Q: What is the starting design, and how does it sit on its target?

A: It is a nanobody against a leucine-rich repeat domain-containing protein from a Chlamydiota bacterium. All structures and binding outcomes here are computed estimates, and none has been measured.

Target: MNINSIIKIWERIQNDYPRLLDYPDFTQLEDETCSAIIEKFDVWTKKNKDNISRLHLDILNLKYLPEAIGNLSKLECLWLGNNQISTLPETLGNLRNLKKLWLGNNPIGTLPENVEKFIKSIEEKD

Starting nanobody: QVQLQESGGGLVQAGGSLRLSCAASGNGFIILTDGWYRQAPGKERELVASITSDGTINYADSVKGRFTISRDNAKNTVYLQMNSLKPEDTAVYYCAAKILNYQTTPITRGSAYDYWGQGTQVTVSS

Numbering runs sequentially along each chain. The binder's CDR3 pairs backbones with the target's strand at Leu101 and its helix at Glu123. CDR1 rests on that helix, and Ser53 in CDR2 hydrogen-bonds to target Lys120. The best design so far serves as the template for each change.

Q: Would I107L give me a better binder?

A: No, a worse one is predicted. The binder's Ile107 nestles among target Leu101, Leu103, Ile119 and Ile122. Leucine keeps the backbone bond to Leu101 but loses Leu103 and Ile122, and binder Ala112 loses its hydrogen bond to target Glu123. Isoleucine's branching apparently fits this hydrophobic patch better.

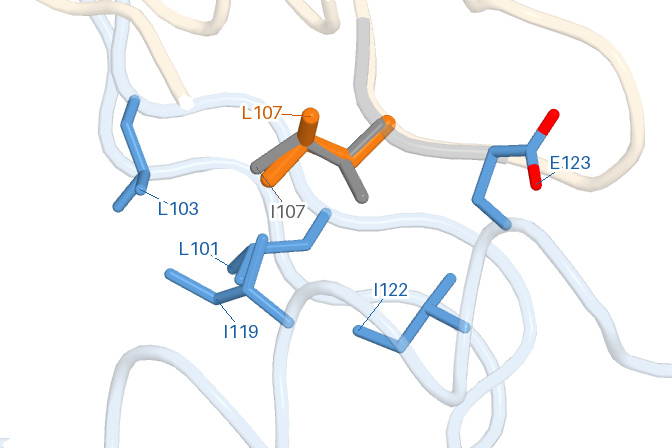
I107L near target Leu101, Leu103, Ile119 and Ile122, with the old side chain gray, the new one orange and the target blue. Throughout, dashed lines are the polar contacts of just the one model drawn; the text goes by what most predictions agree on, which may be fewer bonds.

Q: Does K98S/Y102N/T104S favour or disfavour binding?

A: It strongly disfavours predicted binding, leaving no reliable pose. In the template, Tyr102 lies against target Leu103, Ile108 and Leu111, while Lys98 and Thr104 only graze the target. Small, polar asparagine may suit that surface poorly, but the changes cannot be separated.

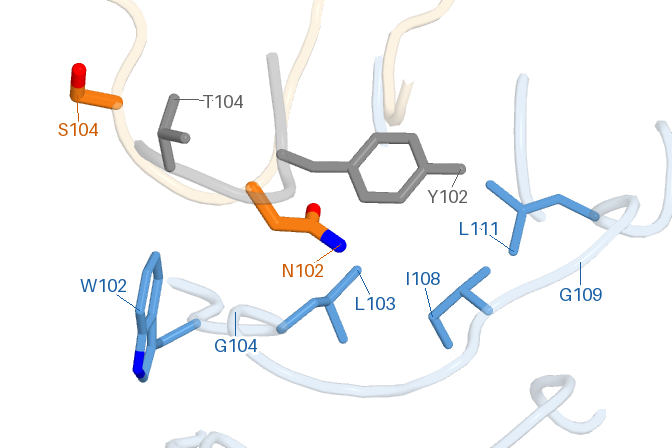
Y102N/T104S laid onto the template's pose, near target Trp102, Leu103, Ile108 and Leu111.

Q: Should Y102R bind worse than the template?

A: Yes, far worse, and the prediction cannot place it confidently. Replacing the binder's aromatic ring with a charged group beside three nonpolar target residues is probably costly.

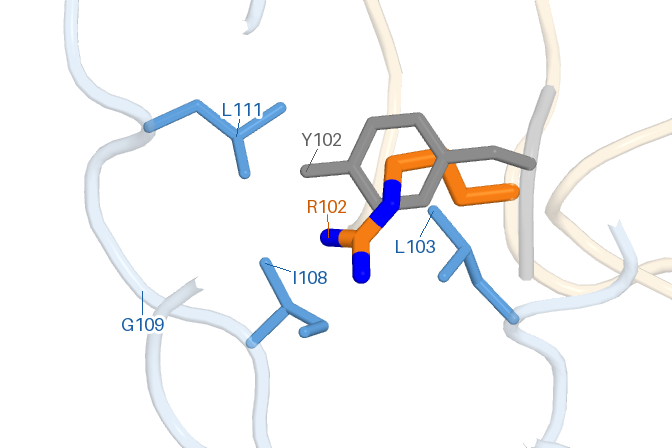
Y102R laid onto the template's pose, near target Leu103, Ile108 and Leu111.

Q: Does Y102F/A112L make a better or a worse binder?

A: A much worse one, by prediction, with no dependable pose. Phenylalanine removes only the tyrosine's hydroxyl, while leucine adds bulk where binder Ala112 sits against target Glu123. Crowding there is plausible, but either change could be responsible.

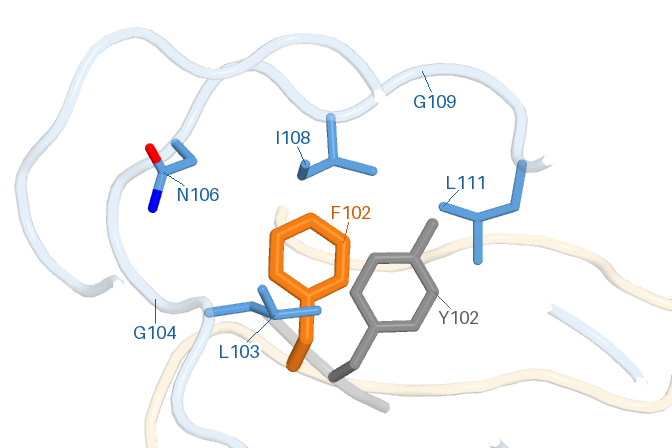
Y102F near target Leu103, Gly104, Ile108 and Leu111.

Q: What happens to binding with L100S?

A: Predicted binding drops sharply, and the pose becomes uncertain. The binder's Leu100 leans on target Glu123. That contact seems too modest to explain the drop, so leucine may also support the shape of CDR3.

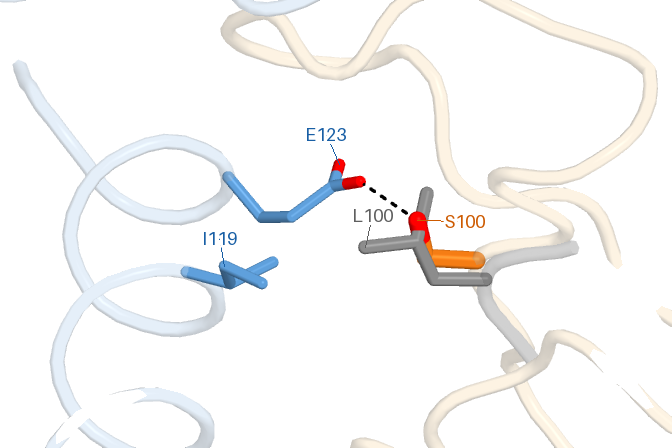
L100S near target Ile119 and Glu123.

Q: Would ordering Y102L/T104P/S111P get me a better binder?

A: No, it is predicted to be far worse, without a trustworthy pose. Besides replacing the tyrosine, it adds prolines at binder Thr104, which brushes target Trp102, and Ser111, whose backbone bonds to target Glu123. Proline restricts the backbone and lacks an amide hydrogen, so it might disrupt the loop, though no change is isolated.

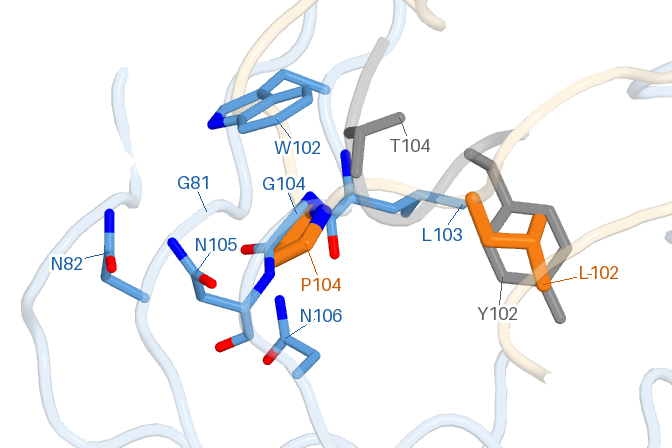
Y102L/T104P laid onto the template's pose, near target Trp102, Leu103, Gly104 and Asn105.

Q: Is Y102P/T105N favourable or unfavourable?

A: Very unfavourable in the prediction, which finds no convincing pose. The binder's Thr105 only skims target Trp102. Proline at 102, which removes the aromatic ring and constrains the loop, is the likelier cause, though that is unproven.

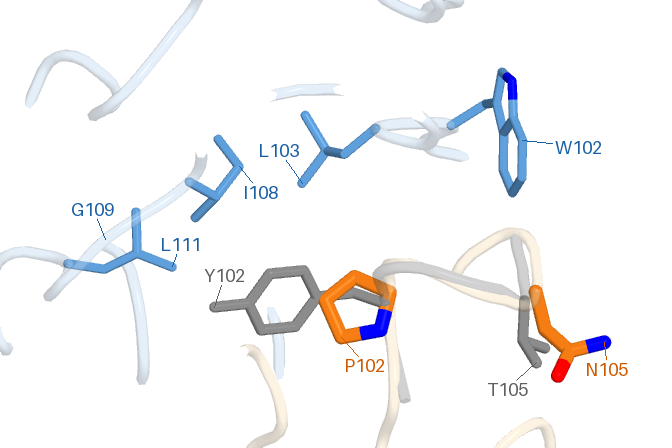
Y102P/T105N near target Trp102, Leu103, Ile108 and Leu111.

Q: Should L32F bind worse than the template?

A: No, it is predicted to bind better, and becomes the template. In CDR1, Leu32 covers target Lys120 and Glu123, and phenylalanine also reaches Glu124. The broad ring probably rests well on the carbon stretches of these charged side chains. Binder Leu100 loses its packing against Glu123, so that contact itself appears dispensable.

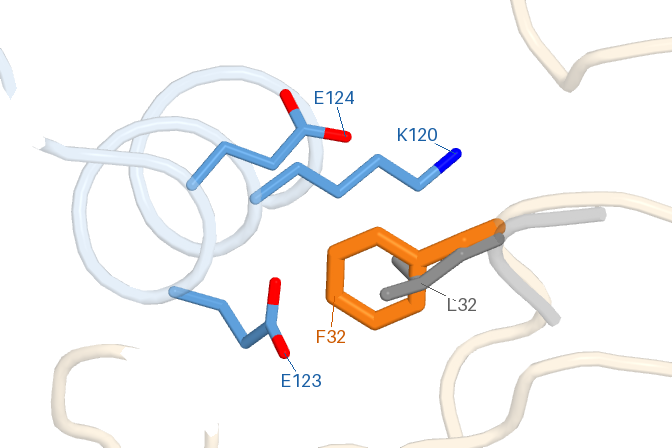
L32F near target Lys120, Glu123 and Glu124.

Q: Is the binder better or worse with Y102Q/I107L?

A: Predictions make it far worse, with no settled pose. It combines the leucine that packed less fully at binder position 107 with a polar residue facing target Leu103, Ile108 and Leu111. Both may contribute.

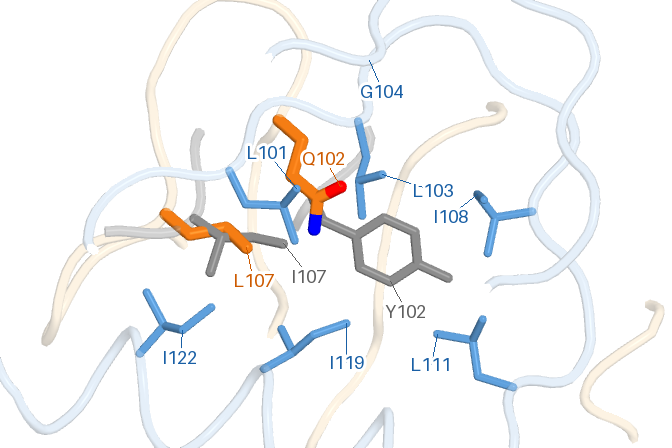
Y102Q/I107L near target Leu101, Leu103, Ile108, Leu111, Ile119 and Ile122.

Q: What does I107F do to binding?

A: Computed binding falls steeply, and no clear pose emerges. The ring is probably too bulky for the space among target Leu101, Leu103, Ile119 and Ile122. As with leucine, being hydrophobic seems insufficient without the matching shape.

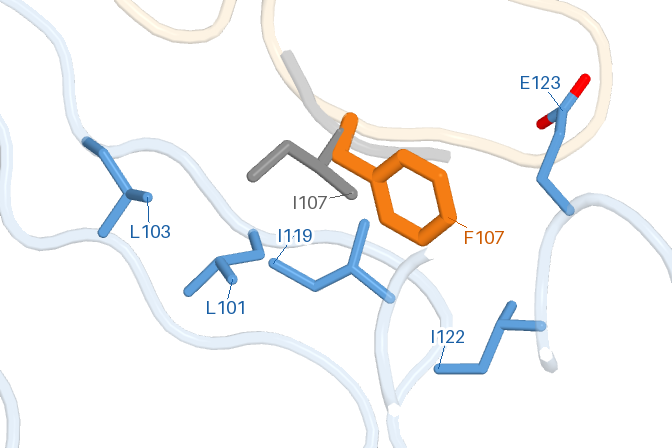
I107F near target Leu101, Leu103, Ile119 and Ile122.

Q: Would R109Y/Y113T give me a better binder?

A: Yes, by prediction, and both changes enter the template. The binder's Arg109 touches target Lys125 and Asp126 and hydrogen-bonds to the Lys125 backbone. Tyrosine gives up that bond but spreads across Glu124 as well. Wider packing may explain the gain, although binder position 113, with no stable target contact before or after, could help indirectly.

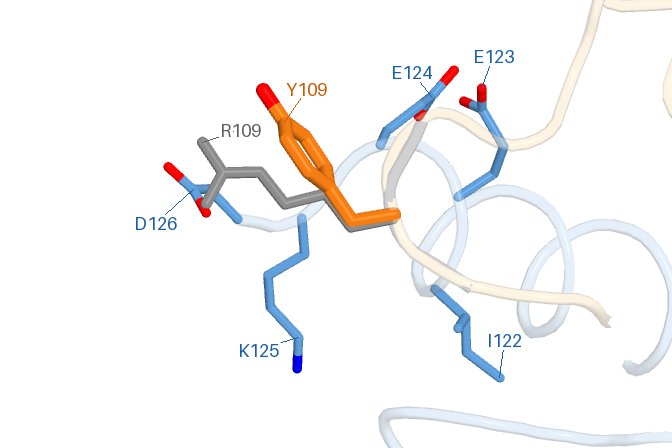
R109Y near target Glu124, Lys125 and Asp126.

Q: Does Y109W/G110D favour binding?

A: It is predicted to disfavour it strongly. Tryptophan keeps target Lys125 and Asp126 but loses Glu124. Aspartate retains the binder's backbone bond to target Glu123, yet puts a negative charge beside that glutamate. Repulsion and reduced packing could both matter.

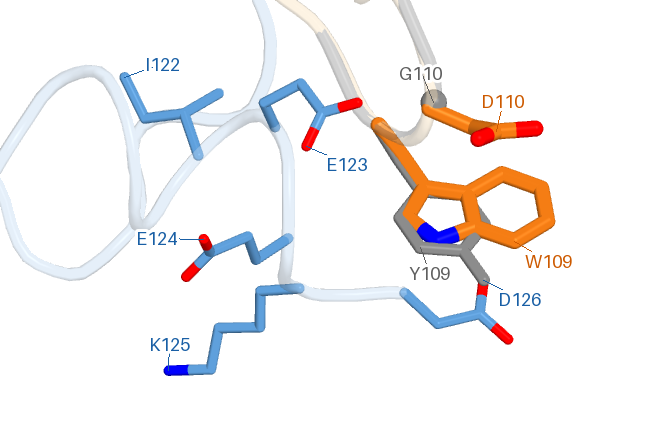
Y109W/G110D near target Glu123, Glu124, Lys125 and Asp126.

Q: Should S53A/L100P/P106L bind worse than the template?

A: Yes, far worse is expected, and its placement is unreliable. Alanine cannot make Ser53's hydrogen bond to target Lys120. Proline may distort CDR3 at Leu100, which now just brushes target Ile119, and leucine replaces the proline resting on target Trp102. Their separate effects are unknown.

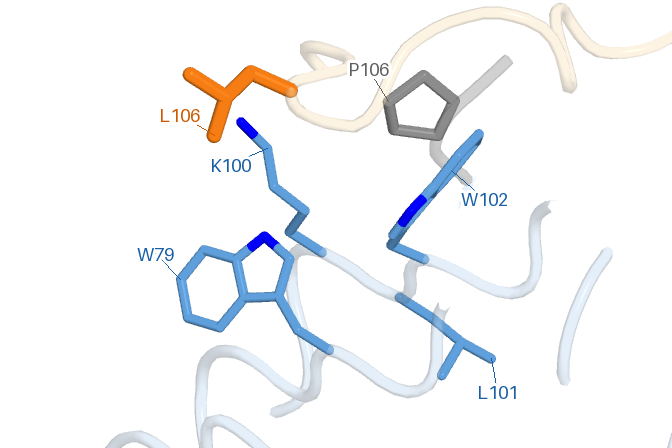
P106L laid onto the template's pose, near target Trp79, Lys100, Leu101 and Trp102.

Q: Does P106T alone make it better or worse?

A: Neither; predicted binding stays comparable, and the template is unchanged. The binder's proline packs against target Trp102, whereas threonine lightly touches Lys100, Leu101 and Trp102. Close packing here seems optional.

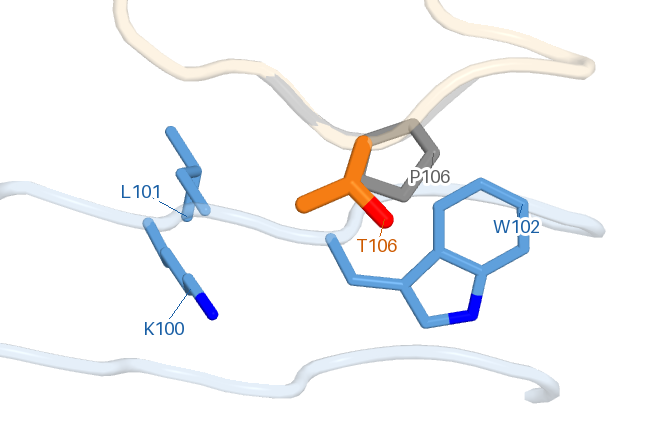
P106T near target Lys100, Leu101 and Trp102.

Q: What happens with T33K/Y102L/P106T?

A: Predicted binding increases, and all three changes carry forward. Binder position 33 has no lasting target contact with either residue, and Thr106 makes the same light contacts as when it was neutral alone. Leu102 trades tyrosine's packing for glancing contacts with target Leu103, Gly104, Ile108, Leu111 and Ile119. These contacts do not explain the gain. Tyrosine is evidently replaceable here, so the earlier loss with Y102L may reflect its accompanying prolines or the different template.

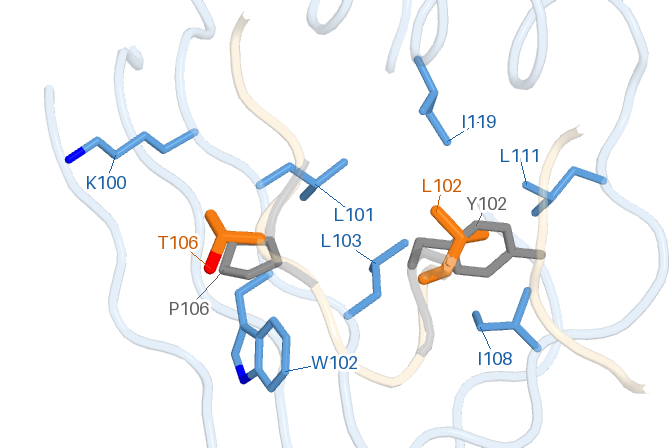
Y102L/P106T near target Leu101, Trp102, Leu103, Ile108, Leu111 and Ile119.

Q: Would S111Y give me a better binder?

A: No, a far worse one is predicted. Binder position 111 keeps its backbone bond to target Glu123, and neighbouring Gly110 even gains one, so the contacts do not account for the loss. The large ring may strain the loop.

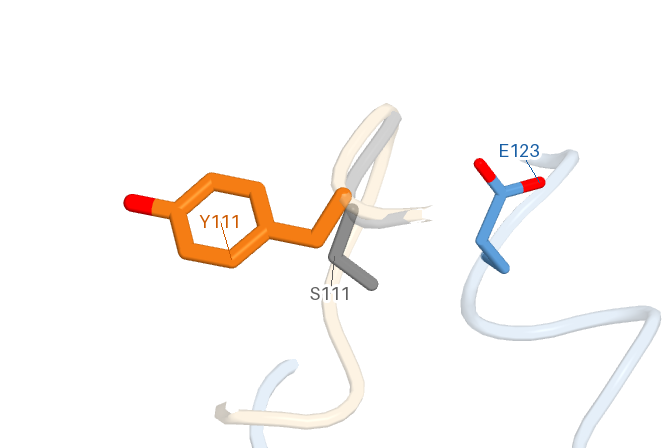
S111Y near target Glu123.

Q: Which design is best overall?

A: The one carrying L32F/T33K/Y102L/P106T/R109Y/Y113T. It is predicted to bind far better than the start, with a confidently modelled interface in which binder Gln103 also hydrogen-bonds to the backbone of target Asn105 and Asn106.

Final nanobody: QVQLQESGGGLVQAGGSLRLSCAASGNGFIIFKDGWYRQAPGKERELVASITSDGTINYADSVKGRFTISRDNAKNTVYLQMNSLKPEDTAVYYCAAKILNLQTTTITYGSATDYWGQGTQVTVSS

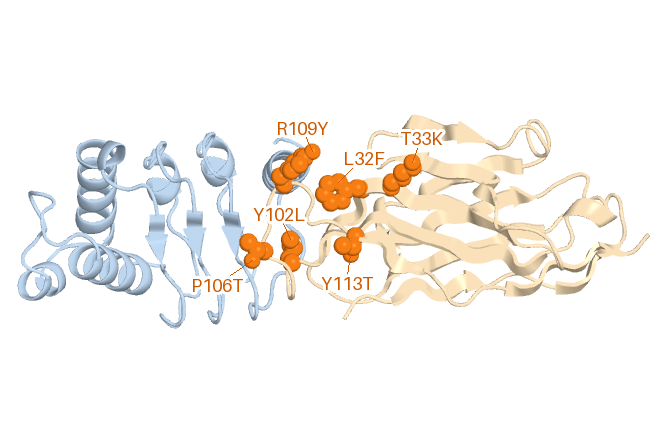
The final complex, with the target pale blue, the binder pale orange and side chains that differ from the start as orange spheres.

Q: What does this target want from a binder?

A: The predictions favour isoleucine at binder position 107, filling the patch of target Leu101, Leu103, Ile119 and Ile122, beside Thr108's hydrogen bond to the target's Lys99 backbone. They favour phenylalanine at 32 and probably tyrosine at 109, lying over the charged end of the target's helix, with binder Ile30 and Ser53 retained alongside. Binder Gly110, Ser111 and Ala112 hold target Glu123 through their backbones and seem best kept small and uncharged. Leucine is favoured at binder position 100, and 102 accepts tyrosine or, in the final setting, leucine, while 106 tolerates proline or threonine.

The predictions argue against leucine or phenylalanine at 107, serine at 100, arginine at 102 and tyrosine at 111. Polar residues at 102, new prolines in CDR3 and negative charge beside target Glu123 also look unfavourable, though those appear only in combined changes.